The target is the KEOPS complex Pcc1-like subunit from Archaea.

Target sequence: MAGALEANSTIELTFRNFETARIVHDSLKPEELLPKGTRVEVKINLRKNNLSLDINAKDTAALRATINSFLRWVAVARDMTKV

Starting antibody Fv, numbered sequentially along each chain: VH: QVQLVQSGAEVKKPGSSVKVSCKASGGSLNKYTIGWVRQAPGQGLEWVGSVIPKLEVLNYARKFQGRVTITADKSSNIAYMELTSLRFEDTAVYYCARSDEWKEKGGELEFSHDLEVWGQGTTVTVSS VL: QSALTQPPSASGSPGQSVTISCTGTYNDVADFDLVSWYQQHAGKVPKLMIFEVSKRPSGVPDRFSGSKSGNTASLTVSGLQAEDEADYYCSSFLLSSFHYVFGGGTKLTVL

The two are predicted to dock like this:
């Protein structure tokens, strides 16, 4: 039944302001180039306050795991901008 | 266990704005997704929007885009929903609700998206 | 645009089982893996009964069960009791948008 990448999503995260979105984007851009596992592709785009992620994963479980990893990195990026 | 207490009922005129508060007690809002859901008289549940305070990420239902602003103040542990340009059809009970606590497992942040705990609701009446 | 369709009513006699359906318009399986069910008695706040299709929060009796097949989720209430009379809403959290969508609700009557 399945093709190479069976689950896909475009996720938009809206941040309070552009500076926050940019800092998060810049912190996460390198992760786009080194996707986890051989069957996951992630593209990250910044537009104003929005960070857009195009995720293609082998199945729903991989999609959920990728989303959770990304959100963890967003949390880490936010922590780095606070102190 | 974190509970949610909302501000009191509001009577508003068309064209005005309302700001509903949702205070968490017993723990930090920073561990949850906070959703806002309304229910017009005799009607079903309708999602308005949500905030992920830890990430400062916001999502709004398309129907409310441009009229709603959702915020969370981590220091006071209060989330807010403000709805502007009120219409008669905005008359509803407005609920805040929180997910189960997000957990960290093996270096991964495990997200919960269910709306587990609900505030008592805030009745907003839009009347001339 | 996403929608969840529920029957407007369902009924059963005490001790019987009743199943309430919730059908989505999505073909993307990922968007239907985070289905929840809420119970709402008249004048009360909603209560989470099922999350992630089939999981029960602590304190919810095991006579409430959830399942899915394709784009249809189901809530089954077995051993029906008078206090089960309420409105039941399905909801899905759409990973593709981080949006929630609710069904129109089902009024369950215990005969």
């Amino acid at each position: 039944m399945a093709g190479a990448l069976e689950a896909n999503s475009t996720i938009e995260l809206t941040f309070r302001n552009f500076e926050t979105a940019r800092i998060v984007h810049d912190s996460l851009k390198p992760e786009e180039l080194l996707p986890k596992g051989t069957r996951v592709e992630v593209k990250i785009n910044l537009r104003k306050n929005n960070l857009s992620l195009d995720i293609n994963a082998k199945d729903t479980a991989a999609l959920r795991a990728t989303i959770n990893s990304f959100l963890r990195w967003v949390a880490v990026a936010r922590d780095m901008t606070k102190v | 266990q974190v509970q949610l207490v909302q501000s009191g009922a509001e009577v508003k005129k068309p064209g005005s704005s309302v700001k509903v508060s949702c205070k968490a007690s017993g723990g930090s809002l920073n561990k949850y997704t906070i959703g806002w859901v309304r229910q017009a008289p005799g009607q079903g549940l309708e999602w308005v929007g949500s905030v992920i305070p830890k990430l400062e990420v916001l999502n709004y239902a398309r129907k409310f885009q441009g009229r709603v602003t959702i915020t969370a103040d981590k220091s006071s542990n209060i989330a807010y929903m403000e709805l502007t340009s009120l219409r008669f059809e905005d008359t509803a009970v407005y609920y805040c609700a929180r997910s189960d606590e997000w957990k960290e497992k093996g270096g991964e942040l495990e997200f919960s998206h269910d709306l587990e705990v609900w505030g008592q609701g805030t009745t907003v009446t839009v009347s001339s | 645009q996403s929608a969840l369709t529920q029957p407007p009513s369902a009924s059963g006699s005490p001790g019987q089982s009743v199943t309430i359906s919730c059908t989505g318009t999505y073909n993307d399986v990922a968007d239907f893996d985070l289905v929840s069910w809420y119970q709402q008695h008249a004048g009360k706040v909603p209560k989470l009964m099922i999350f992630e299709v089939s999981k029960r929060p602590s304190g919810v009796p095991d006579r409430f069960s959830g399942s899915k097949s394709g784009n249809t989720a189901s809530l089954t209430v077995s051993g029906l009791q008078a206090e089960d009379e309420a409105d039941y809403y399905c909801s899905s959290f759409l990973l593709s948008s981080f949006h929630y969508v609710f069904g129109g609700g089902t009024k369950l009557t215990v005969l």

All structures and binding effects here are computed rather than measured, so they may be mistaken.

The first candidate swaps VL serine 97 to arginine, in CDR-L3, where the serine only grazes target Thr10. According to the prediction, this leaves the binder about as good at holding the target as before. Arginine also just brushes Thr10, so its extra length and charge seem to find no use. The starting Fv remains the working design.

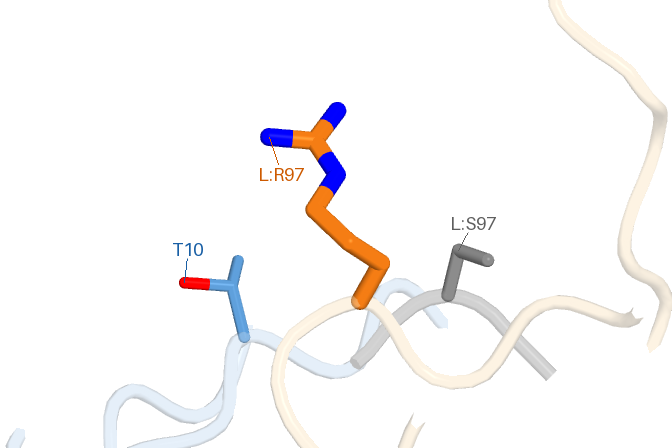
VL serine 97 to arginine near target Thr10, with the old side chain gray, the new one orange and target residues blue. Only one of the repeated predictions is pictured each time, with dashes for its possible hydrogen bonds; the text goes by what most predictions agree on, which may be fewer bonds.

Next is VH glutamate 56 to asparagine, in CDR-H2. The glutamate lies against target Arg78 and forms a salt bridge with it. For this variant, predicted affinity falls relative to the working design. No reliable bound structure emerges, but a shorter, neutral side chain plausibly struggles to keep contact with Arg78. Glu56 stays.

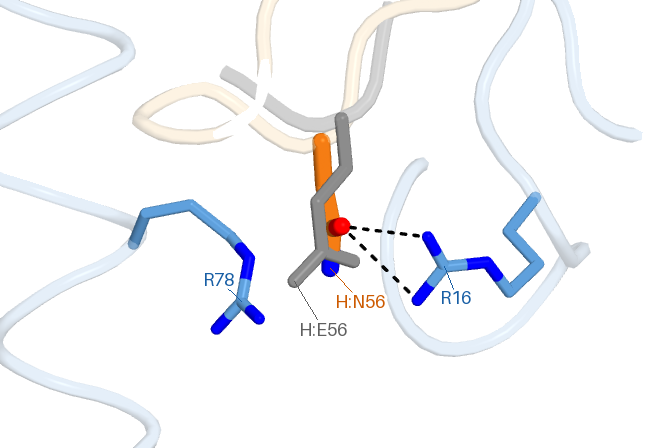
VH glutamate 56 to asparagine, with target Arg16 and Arg78.

VL leucine 95 to glutamine changes a CDR-L3 residue that rests on Arg64 and Ile67 of a target helix. The swap makes modelled binding essentially no different. Glutamine keeps the Ile67 contact and gives up Arg64, suggesting that a polar side chain of similar reach can do enough of the job. It is not carried forward.

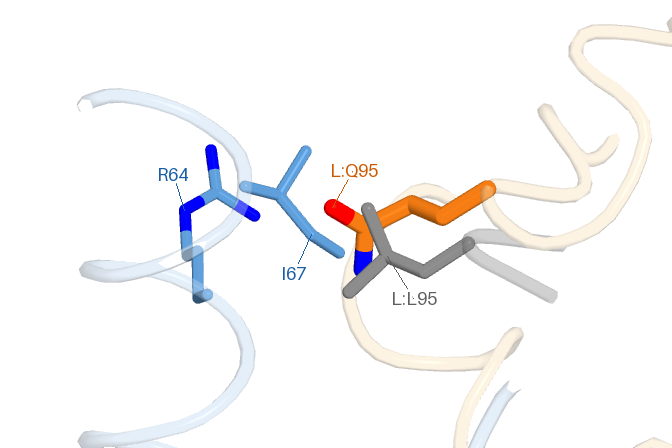
VL leucine 95 to glutamine, with target Arg64 and Ile67.

Three swaps now come together: VH glutamate 56 to tyrosine, VL leucine 34 to glutamate and VL serine 96 to leucine. Glu56 pairs with target Arg78, Leu34 in CDR-L1 skims target Arg64, and Ser96 in CDR-L3 lightly touches target Ser9 and Thr10. Predicted binding goes down sharply, and the set is dropped. There is no dependable pose to inspect, and this candidate alone cannot say which swap is responsible.

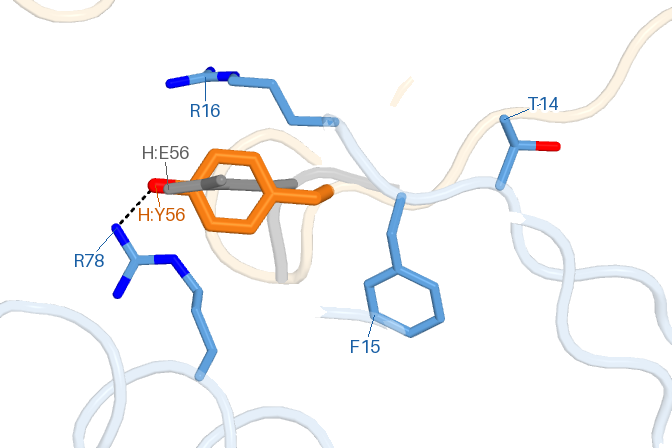
VH glutamate 56 to tyrosine, with target Thr14, Phe15, Arg16 and Arg78.

Another candidate pairs VH glutamate 56 to tyrosine with VH leucine 109 to phenylalanine. The glutamate is again the partner of target Arg78, while Leu109 in CDR-H3 makes only glancing contact with target Asn68 and Arg72. By the prediction, the binder holds the target about as well as before. Tyr56 lies against Arg78 and makes a backbone hydrogen bond with target Thr14, and Phe109 meets target Leu71 and Arg72. These contacts may offset the missing salt bridge. Neither swap is kept.

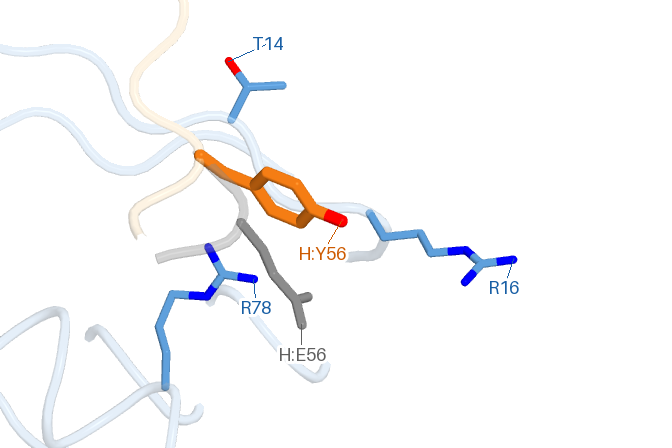
VH glutamate 56 to tyrosine, with target Thr14, Arg16 and Arg78.

VH leucine 109 to phenylalanine then appears alone, replacing the same light touch on target Asn68 and Arg72. Computed affinity stays roughly level with the working design, which is retained. The ring settles against Arg72 without evident benefit. This suggests that Tyr56 is also close to neutral, and that the earlier three-swap loss involves one or both VL changes.

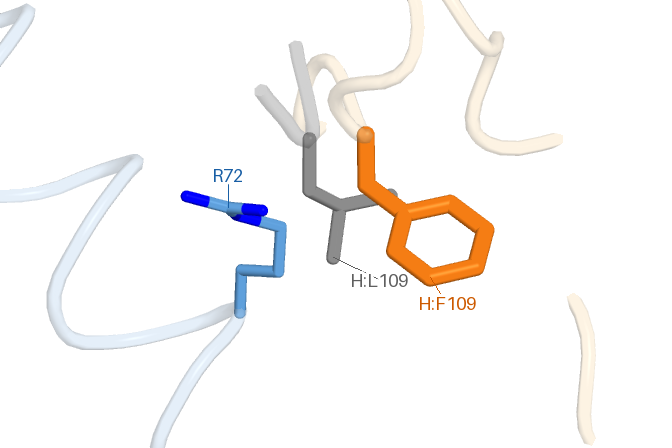
VH leucine 109 to phenylalanine beside target Arg72.

The next candidate combines VH valine 57 to isoleucine, VH phenylalanine 111 to proline and VL phenylalanine 98 to tyrosine. Val57 in CDR-H2 touches target Leu13, Phe111 in CDR-H3 covers target Asn68 and Leu71, and Phe98 in CDR-L3 sits among target Ile11, Ile67 and Leu71. Together the swaps make predicted binding stronger, and all three enter the working design.

Ile57 now reaches target Phe15 as well as Leu13, and Tyr98 keeps the old ring's contacts. Pro111 retains only Asn68, while VH Trp102 and Leu109 close onto Leu71. The compact proline may make room for those neighbours, and isoleucine may fill the hydrophobic surface better, but no single swap can be credited.

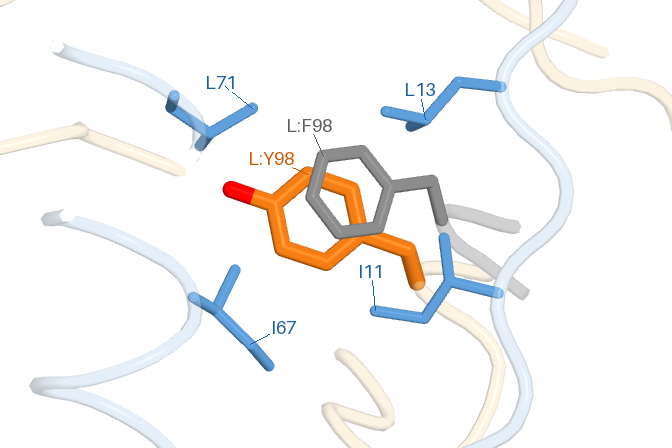
VL phenylalanine 98 to tyrosine, with target Ile11, Leu13, Ile67 and Leu71.

VH proline 111 to valine alters the residue now resting on target Asn68. With this swap, modelled binding goes down. Valine contacts target Leu71 instead, and VH Trp102 and Leu109 lose their hold on it. New contacts elsewhere, including a salt bridge from VL Glu52 to target Arg64, do not make up the difference. Proline probably supports a more favorable CDR-H3 shape, and it stays.

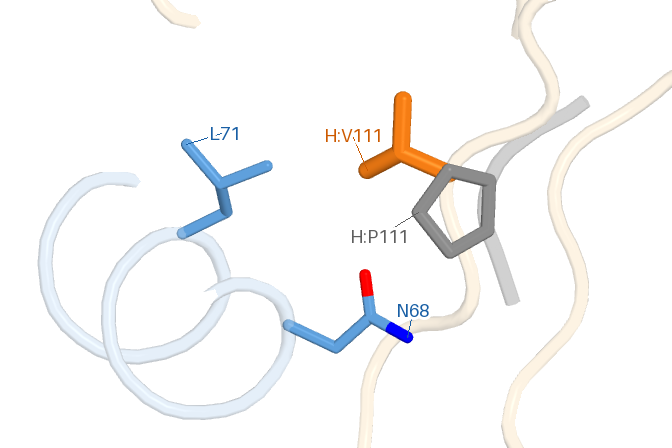
VH proline 111 to valine, with target Asn68 and Leu71.

VH serine 28 to threonine comes with VH leucine 58 to isoleucine. Ser28 in CDR-H1 has no lasting target contact, whereas Leu58 in CDR-H2 lies against Thr14 of a target strand and hydrogen bonds to it, backbone to backbone. According to the prediction, the pair makes the binder better at holding the target, so both are kept.

Thr28 remains uninvolved, Ile58 preserves the Thr14 contacts, and framework residue VH Tyr60 now touches Thr14 too. Beta-branched isoleucine favors an extended backbone and may steady this strand pairing, though the two swaps are not tested separately.

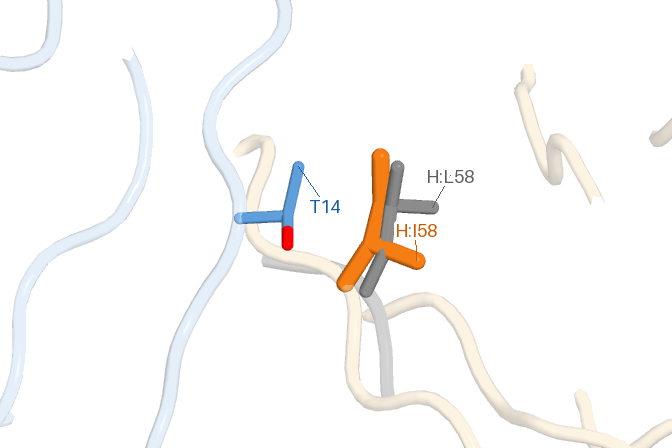
VH leucine 58 to isoleucine beside target Thr14.

Now take VH leucine 55 to glycine, VH glutamate 56 to lysine and VL tyrosine 98 to lysine. Leu55 in CDR-H2 contacts target Leu71 and Ala75, Glu56 pairs with target Arg78, and Tyr98 nestles against target Ile11, Ile67 and Leu71. Expected affinity falls far below that of the working design, and the candidate is discarded. Its placement on the target is uncertain. Possible causes are the side chain lost at 55, a positive charge facing Arg78, and another charge on a hydrophobic patch.

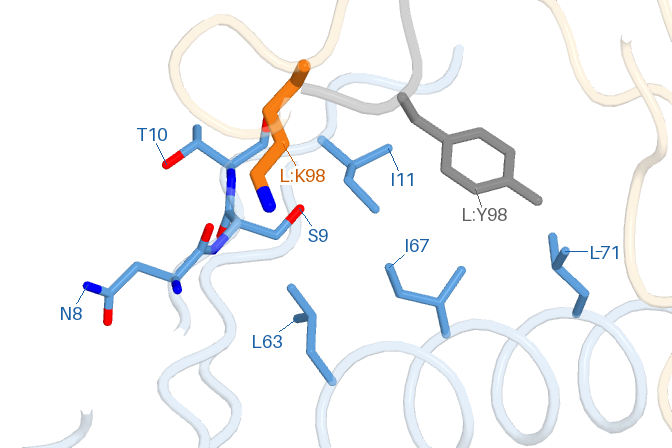
VL tyrosine 98 to lysine, overlaid on the working design's pose, with target residues including Ile11, Leu63, Ile67 and Leu71.

VH lysine 54 to leucine changes a CDR-H2 residue with no consistent target contact. This swap makes computed binding stronger and joins the working design. Leu54 hydrogen bonds through its backbone to target Arg78, and VH Glu56 trades its packing and salt bridge with Arg78 for a backbone pairing with target Arg16. VH Ile57 also lets go of target Leu13. Since the new bonds use the binder's main chain, the benefit may come from removing a positive charge near Arg78 and letting the loop resettle.

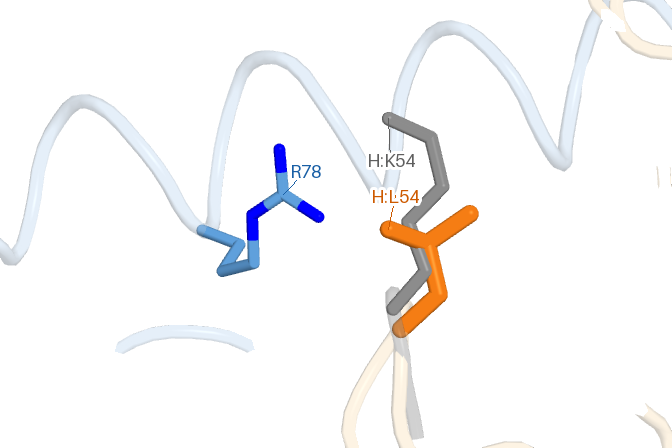
VH lysine 54 to leucine beside target Arg78.

The following candidate carries VH leucine 55 to tyrosine, VH tryptophan 102 to phenylalanine and VL tyrosine 98 to leucine. Leu55 fits against target Leu71, Val74 and Ala75, Trp102 in CDR-H3 also touches Leu71, and Tyr98 covers target Ile11 and Ile67. Predicted binding goes down a long way, so none is adopted. No trustworthy pose is available. All three replacements can still make hydrophobic contacts, which points tentatively to shape: too much bulk at 55, or too little at the other sites.

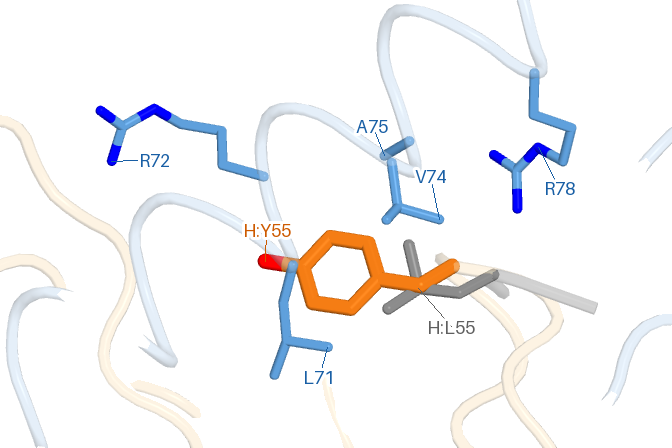
VH leucine 55 to tyrosine, with target Leu71, Arg72, Val74, Ala75 and Arg78.

VH aspartate 114 to glutamate adds a methylene to a CDR-H3 residue that makes no regular contact with the target. The prediction has the binder holding the target far less well, and Asp114 stays. Glutamate makes no regular contact either. In CDR-H2, Glu56 leaves the target Arg16 backbone and returns to Arg78, while Ile57 regains target Leu13. An indirect effect on loop shape is possible, but the contacts do not explain so large a loss.

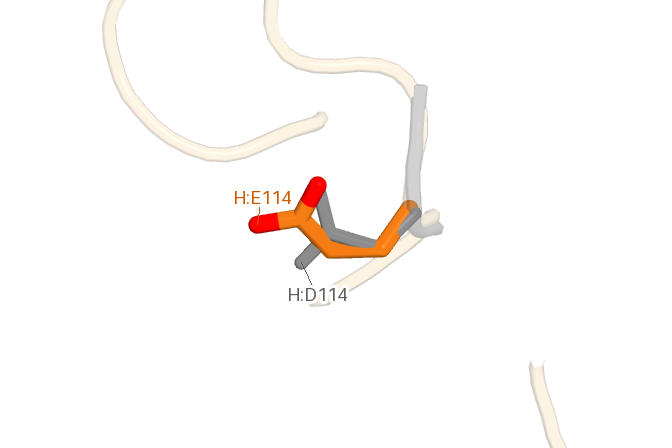
VH aspartate 114 to glutamate, with no target residue near enough to be drawn.

Next come VH isoleucine 58 to methionine, VH proline 111 to valine and VL leucine 95 to threonine. Ile58 pairs with target Thr14, Pro111 touches target Asn68, and Leu95 rests on target Arg64 and Ile67 while its backbone bonds to target Ser9. For this variant, modelled affinity falls steeply, leaving the working design unchanged.

Met58 keeps Thr14 and adds target Phe15, but Thr95 touches only target Leu63. Val111 again takes target Leu71 as VH Trp102 and Leu109 lose it, and VH Glu56 exchanges its backbone bond for salt bridges to target Arg16 and Arg78. Valine probably contributes, given its earlier result, though each swap's share is unknown.

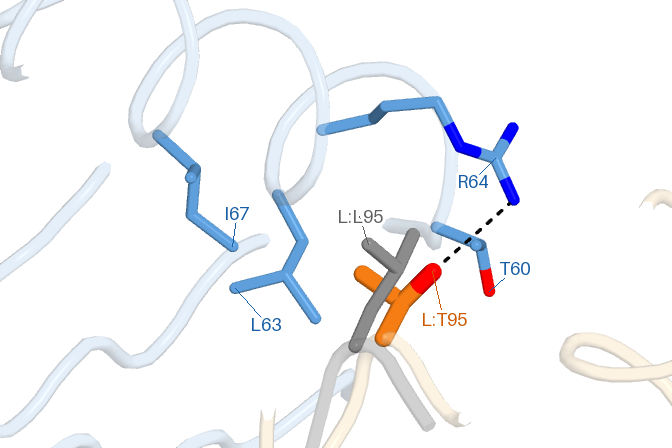
VL leucine 95 to threonine, with target Thr60, Leu63, Arg64 and Ile67.

VL histidine 99 to arginine affects a CDR-L3 position with no stable target contact. It makes predicted binding much weaker and is not kept. Arginine merely grazes target Thr10, while VL Leu95 loses target Ile67 and VH Glu56 shifts from the target Arg16 backbone to Arg78. The long, charged side chain may disturb how CDR-L3 sits, with effects across the interface.

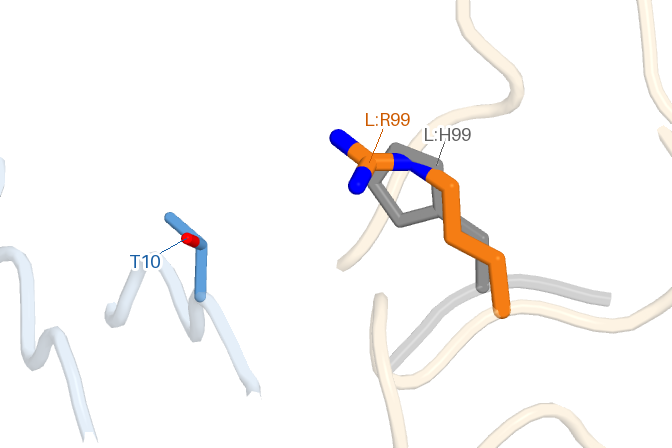
VL histidine 99 to arginine beside target Thr10.

Within CDR-H2, one candidate combines VH leucine 55 to asparagine, glutamate 56 to lysine and isoleucine 58 to leucine. Leu55 covers target Leu71, Val74 and Ala75, while Glu56 and Ile58 pair with the backbone of target Arg16 and Thr14, respectively. Computed binding goes down heavily, and the swaps are set aside. With no convincing bound structure, the reasons are guesses: a polar amide on a hydrophobic patch, lysine near target arginines, or lost beta branching at 58.

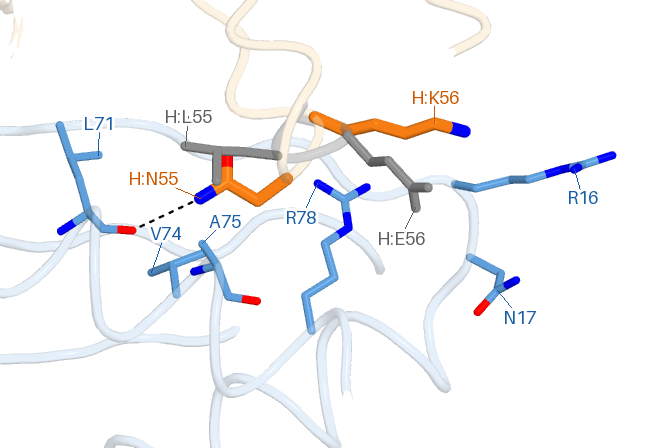
VH leucine 55 to asparagine and glutamate 56 to lysine, with target Arg16, Asn17, Leu71, Val74, Ala75 and Arg78.

VH glutamate 104 to aspartate shortens a CDR-H3 side chain that has no persistent target contact. According to the prediction, this makes the binder worse at holding the target, so Glu104 stays. Aspartate just skims target Arg72. VH Glu56 loses its backbone bond to target Arg16 and leans on Arg78, while VH Ile57 picks up target Leu13 and Val74. The lost bond may matter, but how this swap would cause that is unclear.

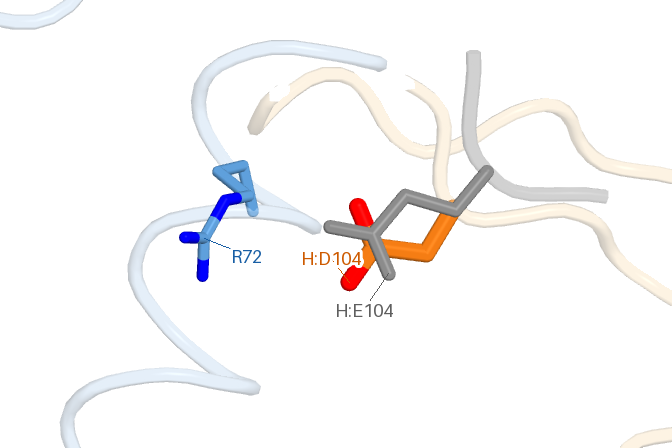
VH glutamate 104 to aspartate beside target Arg72.

The best design overall is the working design completed by VH lysine 54 to leucine. It also carries VH serine 28 to threonine, valine 57 to isoleucine, leucine 58 to isoleucine and phenylalanine 111 to proline, plus VL phenylalanine 98 to tyrosine. It is predicted to bind far better than the starting Fv, with moderate confidence in the modelled interface.

Final sequence: VH: QVQLVQSGAEVKKPGSSVKVSCKASGGTLNKYTIGWVRQAPGQGLEWVGSVIPLLEIINYARKFQGRVTITADKSSNIAYMELTSLRFEDTAVYYCARSDEWKEKGGELEPSHDLEVWGQGTTVTVSS VL: QSALTQPPSASGSPGQSVTISCTGTYNDVADFDLVSWYQQHAGKVPKLMIFEVSKRPSGVPDRFSGSKSGNTASLTVSGLQAEDEADYYCSSFLLSSYHYVFGGGTKLTVL

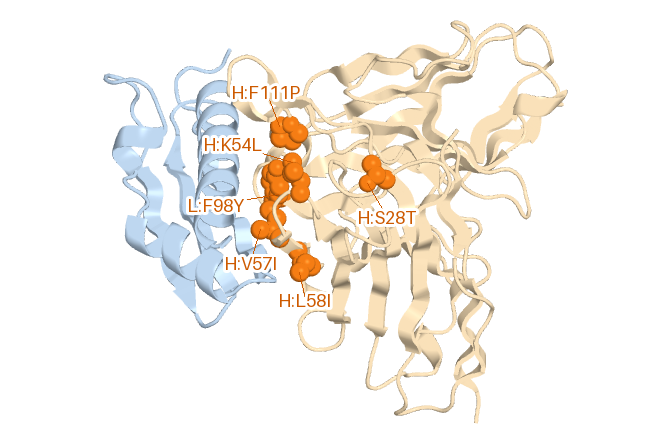
The whole final complex, with the target pale blue, the binder pale orange and side chains that differ from the start as orange spheres.

For this target, the predictions favor backbone pairing with its strand residues and well-fitted hydrophobic side chains on the neighbouring helix. In CDR-H2, that means uncharged leucine at VH 54 near target Arg78, leucine at 55 against target Leu71, Val74 and Ala75, and isoleucines at 57 and 58 beside target Phe15 and Thr14. VH Glu56 pairs with the target Arg16 backbone in the best design, and its salt bridge to Arg78 appears dispensable.

In CDR-H3, they favor proline over valine at VH 111, with Trp102 and Leu109 covering target Leu71. On VL, the preferred arrangement has an aromatic ring at 98 over target Ile11 and Ile67, a side chain at 95 long enough to reach Ile67, and Ser96 hydrogen bonding to target Ser9 and Thr10. Acidic VH Glu108 and VL Asp33 meet target Arg72 and Arg64, though neither is varied here.

The predictions argue against asparagine at VH 56 and, less certainly because the swaps come in groups, against lysine there or replacing VH Leu55 or the VL 98 ring. They also discourage treating positions without steady target contacts as free to change, since single swaps at VH 104, VH 114 and VL 99 each weaken modelled binding.